The target is a bacterial peptidase M23 domain-containing protein.

Target sequence: MNYQTKTNLILPFKGTLVVSNGGRTPETNSHNRPADKGPQNQIYAYDFRMDNSGNEKELKDYGVYGIGVIAPGDGIITQVVNGSFDCEAGESDRSVGVGNMVVIDHQNGEYSVICHFKYQSIVVKLGDRVKQGDLLGLCGNTGNTSQPHIHYNLQDDGRGYRAKALPAQFRKILVNEQLKENYEPVRFQWVANL

Starting minibinder sequence: QGPVRLNDDYVVNLVPTEDEDEILLSVSDLEEDSLMFILDKSDPAERKVIEAVERLMKDGKPVDLDVNFENNDEFLKKLVEKGEEA

A model of the two together, with the target as the first chain:
Amino acid sequence: MNYQTKTNLILPFKGTLVVSNGGRTPETNSHNRPADKGPQNQIYAYDFRMDNSGNEKELKDYGVYGIGVIAPGDGIITQVVNGSFDCEAGESDRSVGVGNMVVIDHQNGEYSVICHFKYQSIVVKLGDRVKQGDLLGLCGNTGNTSQPHIHYNLQDDGRGYRAKALPAQFRKILVNEQLKENYEPVRFQWVANL
Amino acid sequence: QGPVRLNDDYVVNLVPTEDEDEILLSVSDLEEDSLMFILDKSDPAERKVIEAVERLMKDGKPVDLDVNFENNDEFLKKLVEKGEEA
């Protein structure tokens, strides 16, 4: 897809995280699967994590657990799902796949979807207007996930079933400590806002 | 009463959102991917999907459905057909 992101996006967090899934190919992104193997509205989705030691036993051992999740751009909150408890480390809840989730309508045909918020941490409500950088909630371990991370997806419809995945190009970010503009990070890159 | 198994590959559920006129149709796979379908309870076609999934959840049996997400309208139509058979 030859697509240019319309929204002036930042990363949905402060500090530096590693891209564990991201990019337009299956080699860099486990979300990038054919239509008979997986959903097509998130084939360019991002997973952001901290570097794990491999000895994590509890949620609090994961550095990303409980960090602030921020609005990547201006918009209106059009969906909130907020009833899921965090799973124990290594456990997942497929019954609510997105876990606790927020959707932002950027009012330009683009929608940000952010998943797996910590139980009772979402601080925005349906209909709220947010500005880029506003706190949305905290990173958790809710839904179809086995360890804490931030899941981010850009799509062209807020309701999902007719949505196409959109590549998310971040306006100005640090990638492995180098400034990149209008950039799509890929797996194993360390990324931060300026 | 409970999430529906779709073959051995997916778990399907209906999840409340903060909008009482809508519901999330959650489709989760085994690879930590999930599809959300936000359905409008007031739209007759989408209400048919909601009711079909409710029947499948009440029935409780795994559903054998050939799944392809190239066309999500066809996926939802197949779900309705399975719910009507339940």

All structures and binding changes described here are computed predictions, and none has been checked by measurement.

## Candidate 1

With E18I, L30W and S34N, predicted affinity is about unchanged, so the starting design remains the template. Binder I18 keeps the backbone hydrogen bond to target V80 but loses the glutamate's bonds to target N82 and L126. Binder W30 rests on target R94 as leucine did, while binder N34 trades bonds to target Q42 and G97 for one to N144.

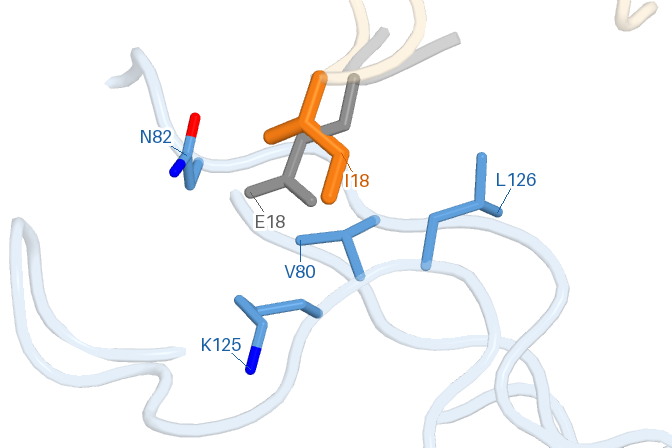
E18I near target V80, N82, K125 and L126, with the old side chain gray, the new one orange and target residues blue. The close-ups each come from a single predicted structure, whose polar contacts are dashed; only those that persist from model to model count as bonds in the text.

## Candidate 2

V11Q, S26T and M36V rank far worse. In the template, these binder strand positions meet target R94, G97 and M101, respectively. The candidate cannot be placed reliably on the target, so contacts cannot identify the damaging mutation.

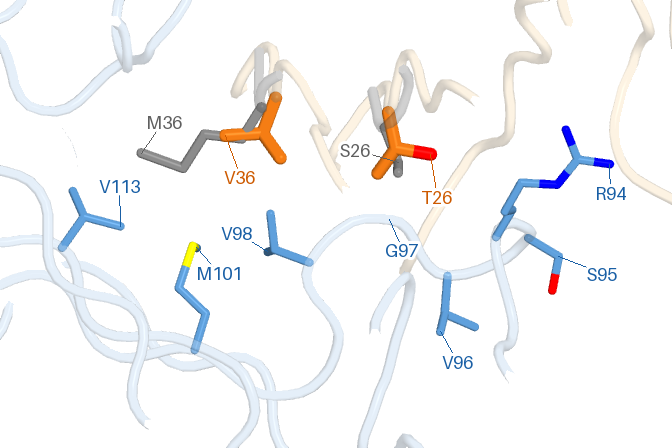
M36V and S26T with target R94 through V98, M101 and V113.

## Candidate 3

E18D alone is predicted to be harmless, but offers no gain and is not kept. The shorter loop side chain loses hydrogen bonds to target N82 and L126 while backbone pairing and packing with target V80 persist. Together with candidate 1, this suggests that the lost bonds contribute little.

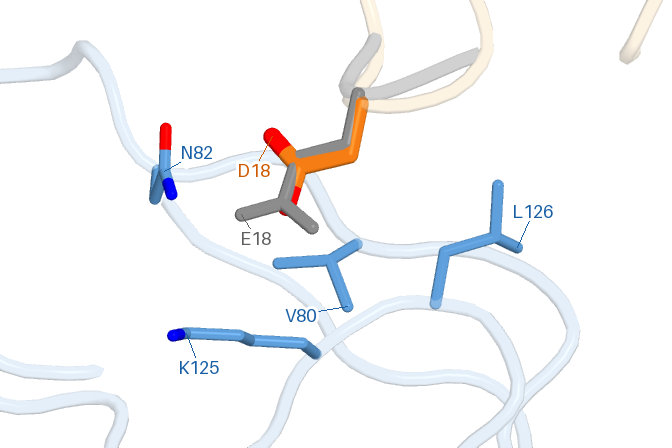
E18D beside target V80, N82, K125 and L126.

## Candidate 4

Computed binding goes down sharply with E18L, E32R and F69I, and no dependable model of the complex emerges. In the template, binder E32 hydrogen-bonds to target S146, and binder F69 lies against target G38 and P39. Since position 18 has tolerated change, the charge reversal and the lost ring are the likelier causes.

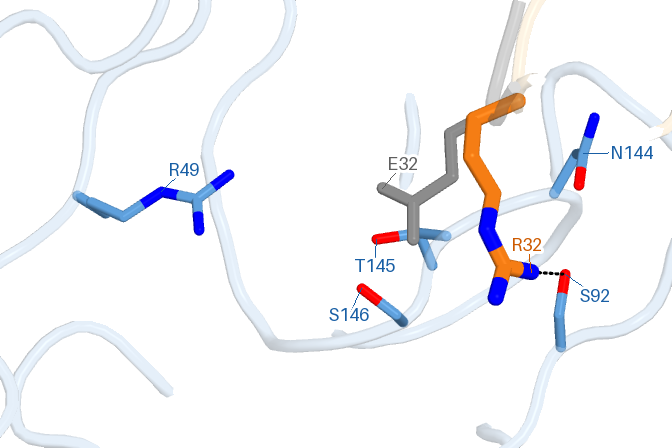
E32R with target R49, S92, N144, T145 and S146.

## Candidate 5

F69W comes out ahead in the prediction and becomes the template. This binder loop residue keeps its backbone bond to target A35 and its packing against target G38 and P39, and now also packs against A35. The broader indole ring probably covers more of this target loop, where small side chains leave the backbone accessible.

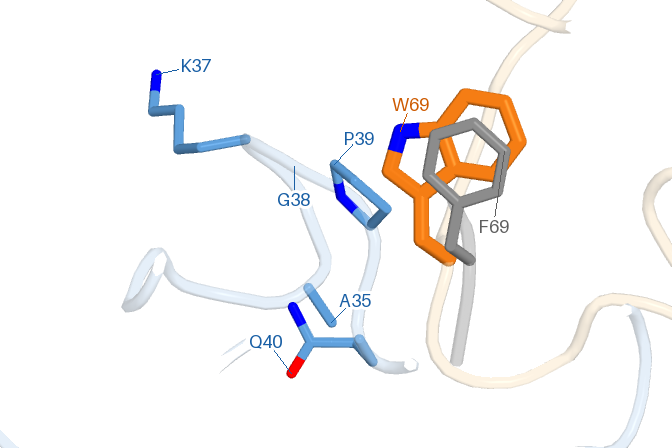
F69W beside target A35, K37, G38, P39 and Q40.

## Candidate 6

For E32G, M36P and F37M, predicted affinity decreases. Binder G32 has no side chain to reach target T145 or bond with S146. Binder P36 touches target V98, where methionine reached M101, V103, V113 and G160, and binder M37 stays against target Y161. Elsewhere, binder E46 loses its hold on target Y161. These losses cannot be weighed separately.

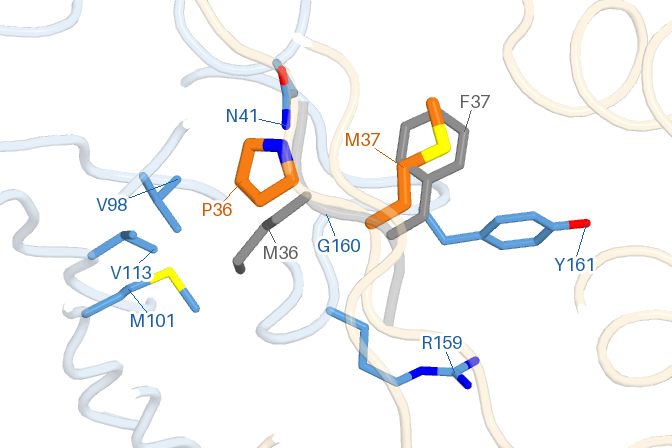
M36P and F37M with target V98, M101, V113, G160 and Y161.

## Candidate 7

The combination of E22T, E32G and L76R is predicted to be harmful. Binder T22 still hydrogen-bonds to target Q79, and binder R76 still lies against target Y161. Glycine at binder position 32 again gives up target T145 and S146, making it a plausible, though unisolated, cause.

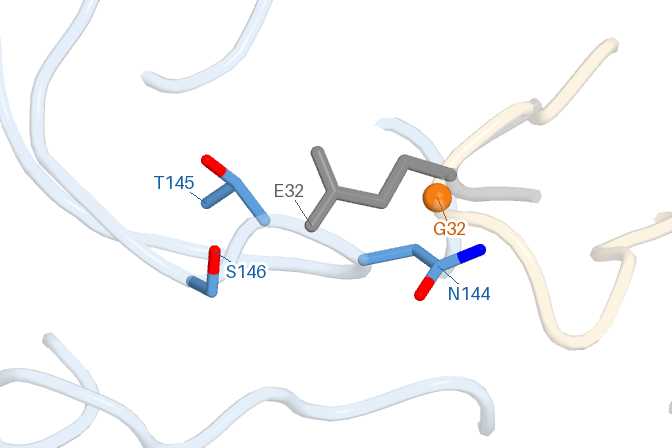
E32G next to target N144, T145 and S146.

## Candidate 8

Computed binding goes up with V11I, F37M and D73E, and all three enter the template. Binder I11 and M37 retain their respective target partners, R94 and Y161. In the binder's second helix, E73 keeps the salt bridge to target R162 and adds packing against target Y161. Its extra methylene may let it serve both residues, although the gain belongs to the mutations as a group.

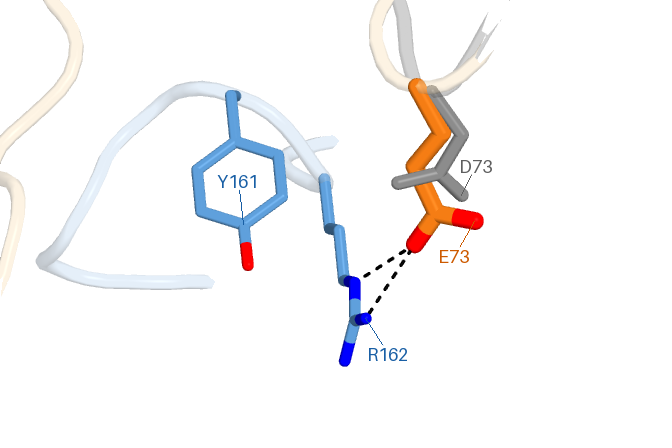
D73E with target Y161 and R162.

## Candidate 9

N13M, L24F and E46D come out far behind in the prediction, leaving no trustworthy bound structure. In the template, binder N13 bonds to the backbone of target S95, binder L24 only grazes target V81 and V98, and binder E46 engages target R159 and Y161. Methionine cannot donate asparagine's side-chain bond, phenylalanine adds bulk and aspartate shortens the reach, but each explanation is conjecture.

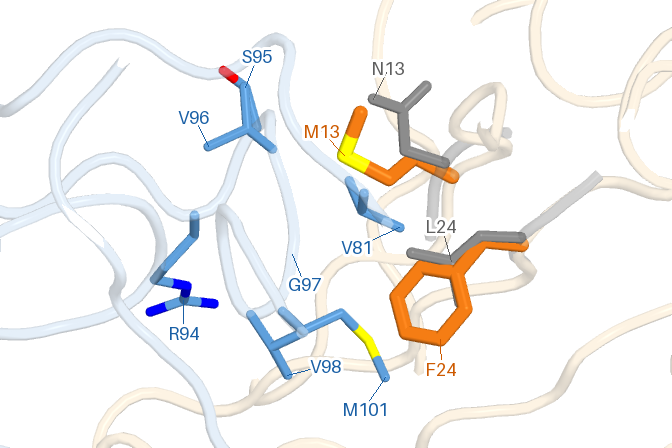
N13M and L24F near target V81, S95, V96 and V98.

## Candidate 10

N72L on its own ranks worse. Leucine in the binder's second helix still packs against target Y161 but cannot make asparagine's hydrogen bond to its backbone. Binder S28 and S34 also lose their bonds to target G97. The amide may help seat the binder in a way that hydrophobic contact alone cannot.

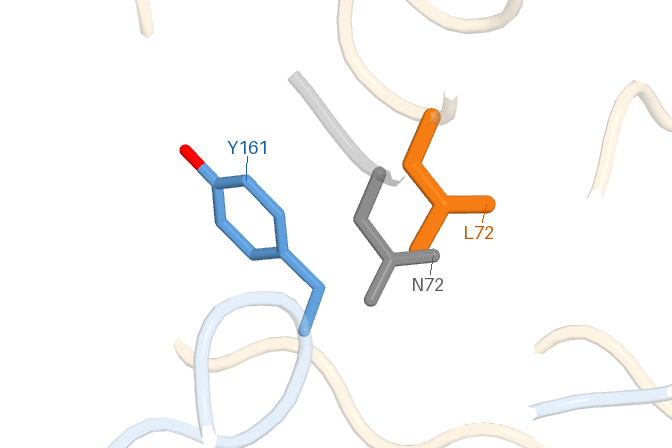
N72L beside target Y161.

## Candidate 11

Predicted affinity increases with E22T, D33I and M36P, which form the new template. Binder I33 gives up a salt bridge to target R33 and hydrogen bonds to target H31 and Q42. It keeps the packing against target H31, R33 and P39 and the backbone bond to N144, so shape may matter more here than charge. Nearby, binder E31 gains a salt bridge to target R33.

Binder T22 retains its bond to target Q79, and binder P36 covers a smaller patch, target V98 and M101. Proline also appeared in candidate 6, so its own contribution remains unclear.

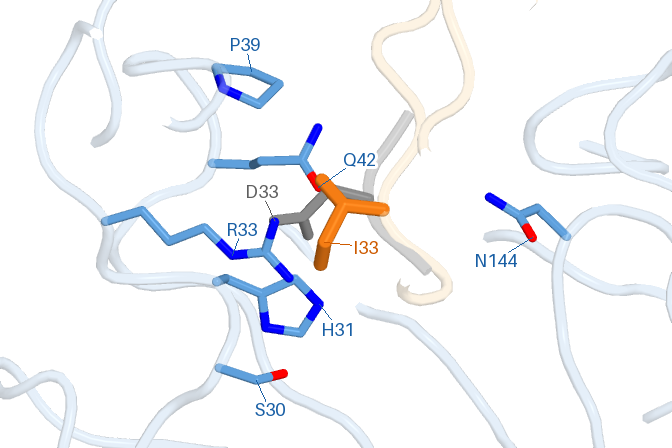
D33I among target H31, R33, P39, Q42 and N144.

## Candidate 12

I33M, W69Q and E70L are predicted to be very harmful together. Binder M33 loses packing against target R33 and P39, and binder Q69 has no lasting contact where tryptophan held target A35, G38 and P39. Binder L70 only brushes the target, and salt bridges from binder D29 and E31 to target R33 disappear. The grip on this whole target loop appears to loosen.

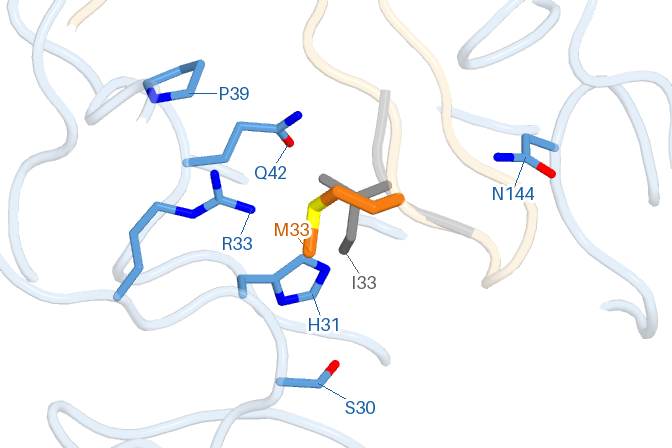
I33M with target H31, R33, P39, Q42 and N144.

## Candidate 13

With E32Q, P36I and M37F, computed binding goes down. Binder Q32 preserves the packing but loses the hydrogen bond to target S146. Binder I36 meets the same partners as proline, and binder F37 adds target G160 to its contact with Y161. The missing bond is a reasonable suspect, although binder E73 also loses packing against target R162.

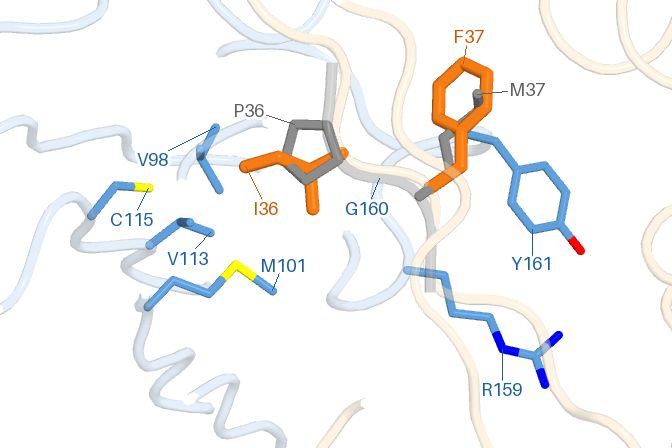
P36I and M37F near target V98, M101, G160 and Y161.

## Candidate 14

Y10F, P16A and I38W rank far worse. Binder positions 10 and 16 have little contact before or after. Binder W38 keeps its backbone pairing with target R159 and spreads onto target M101, V103 and G160. Meanwhile, binder T17 and T22 lose contacts with target Q79, and binder S26 loses its bond to target G97. The large ring may gain its contacts by displacing others.

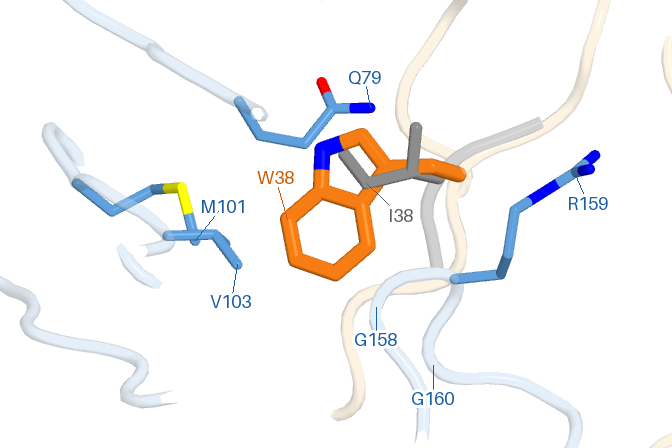
I38W with target Q79, M101, V103, R159 and G160.

## Candidate 15

Predicted affinity decreases greatly with E31W, N68I and N72R. Binder W31 forfeits the salt bridge to target R33, and neighboring binder D29, L30 and I33 each shed a contact. Binder I68 finds no stable partner. Binder R72 bonds to the backbone of target G160, Y161 and A163, yet these additions apparently cannot offset the disturbance around binder position 31.

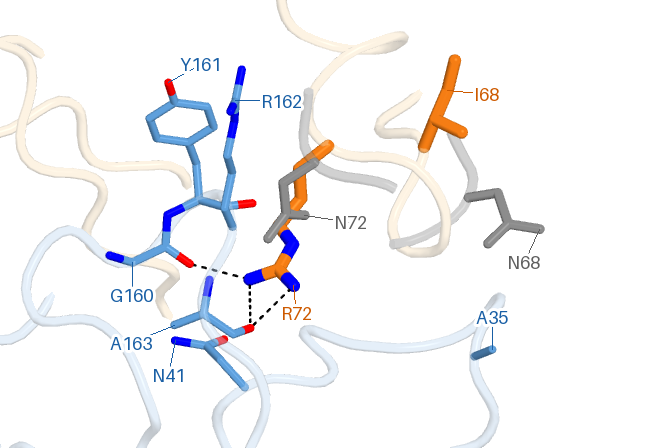
N72R and N68I with target A35, N41, G160, Y161 and A163.

## Final design

Candidate 11 is the best overall and ranks far better than the start in the prediction. It carries V11I, E22T, D33I, M36P, F37M, F69W and D73E.

Final sequence: QGPVRLNDDYIVNLVPTEDEDTILLSVSDLEEISLPMILDKSDPAERKVIEAVERLMKDGKPVDLDVNWENNEEFLKKLVEKGEEA

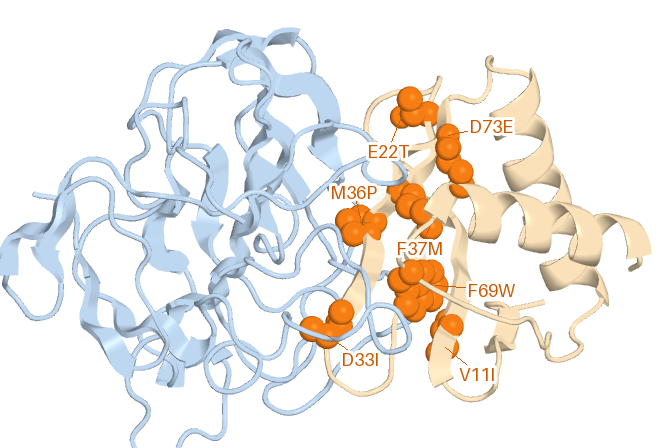
The whole final complex, with the target pale blue, the binder pale orange and side chains that differ from the start as orange spheres.

## What the predictions favor

The clearest preferences come from single mutations. The predictions favor a broad aromatic ring at binder position 69, over target A35, G38 and P39. At binder position 72 they prefer asparagine, bonded to the backbone of target Y161, to leucine. Binder position 18 is permissive, pairing with target V80 through its backbone.

Grouped mutations give softer guidance. They favor glutamate at binder position 32 for target S146, and acids at binder positions 31, 46 and 73 for target R33, R159 and R162, respectively. Along the binder's fourth strand, moderately sized nonpolar residues fit: I33 against target H31 and P39, P36 against target V98 and M101, M37 against target Y161, and I38 against target Q79 and R159. Small polar side chains at binder positions 13 and 26 supply bonds to the target backbone at S95 and G97.

The predictions argue against replacing binder E32, removing the ring at binder position 69, or placing tryptophan at binder positions 31 or 38, though each was tested only alongside other mutations.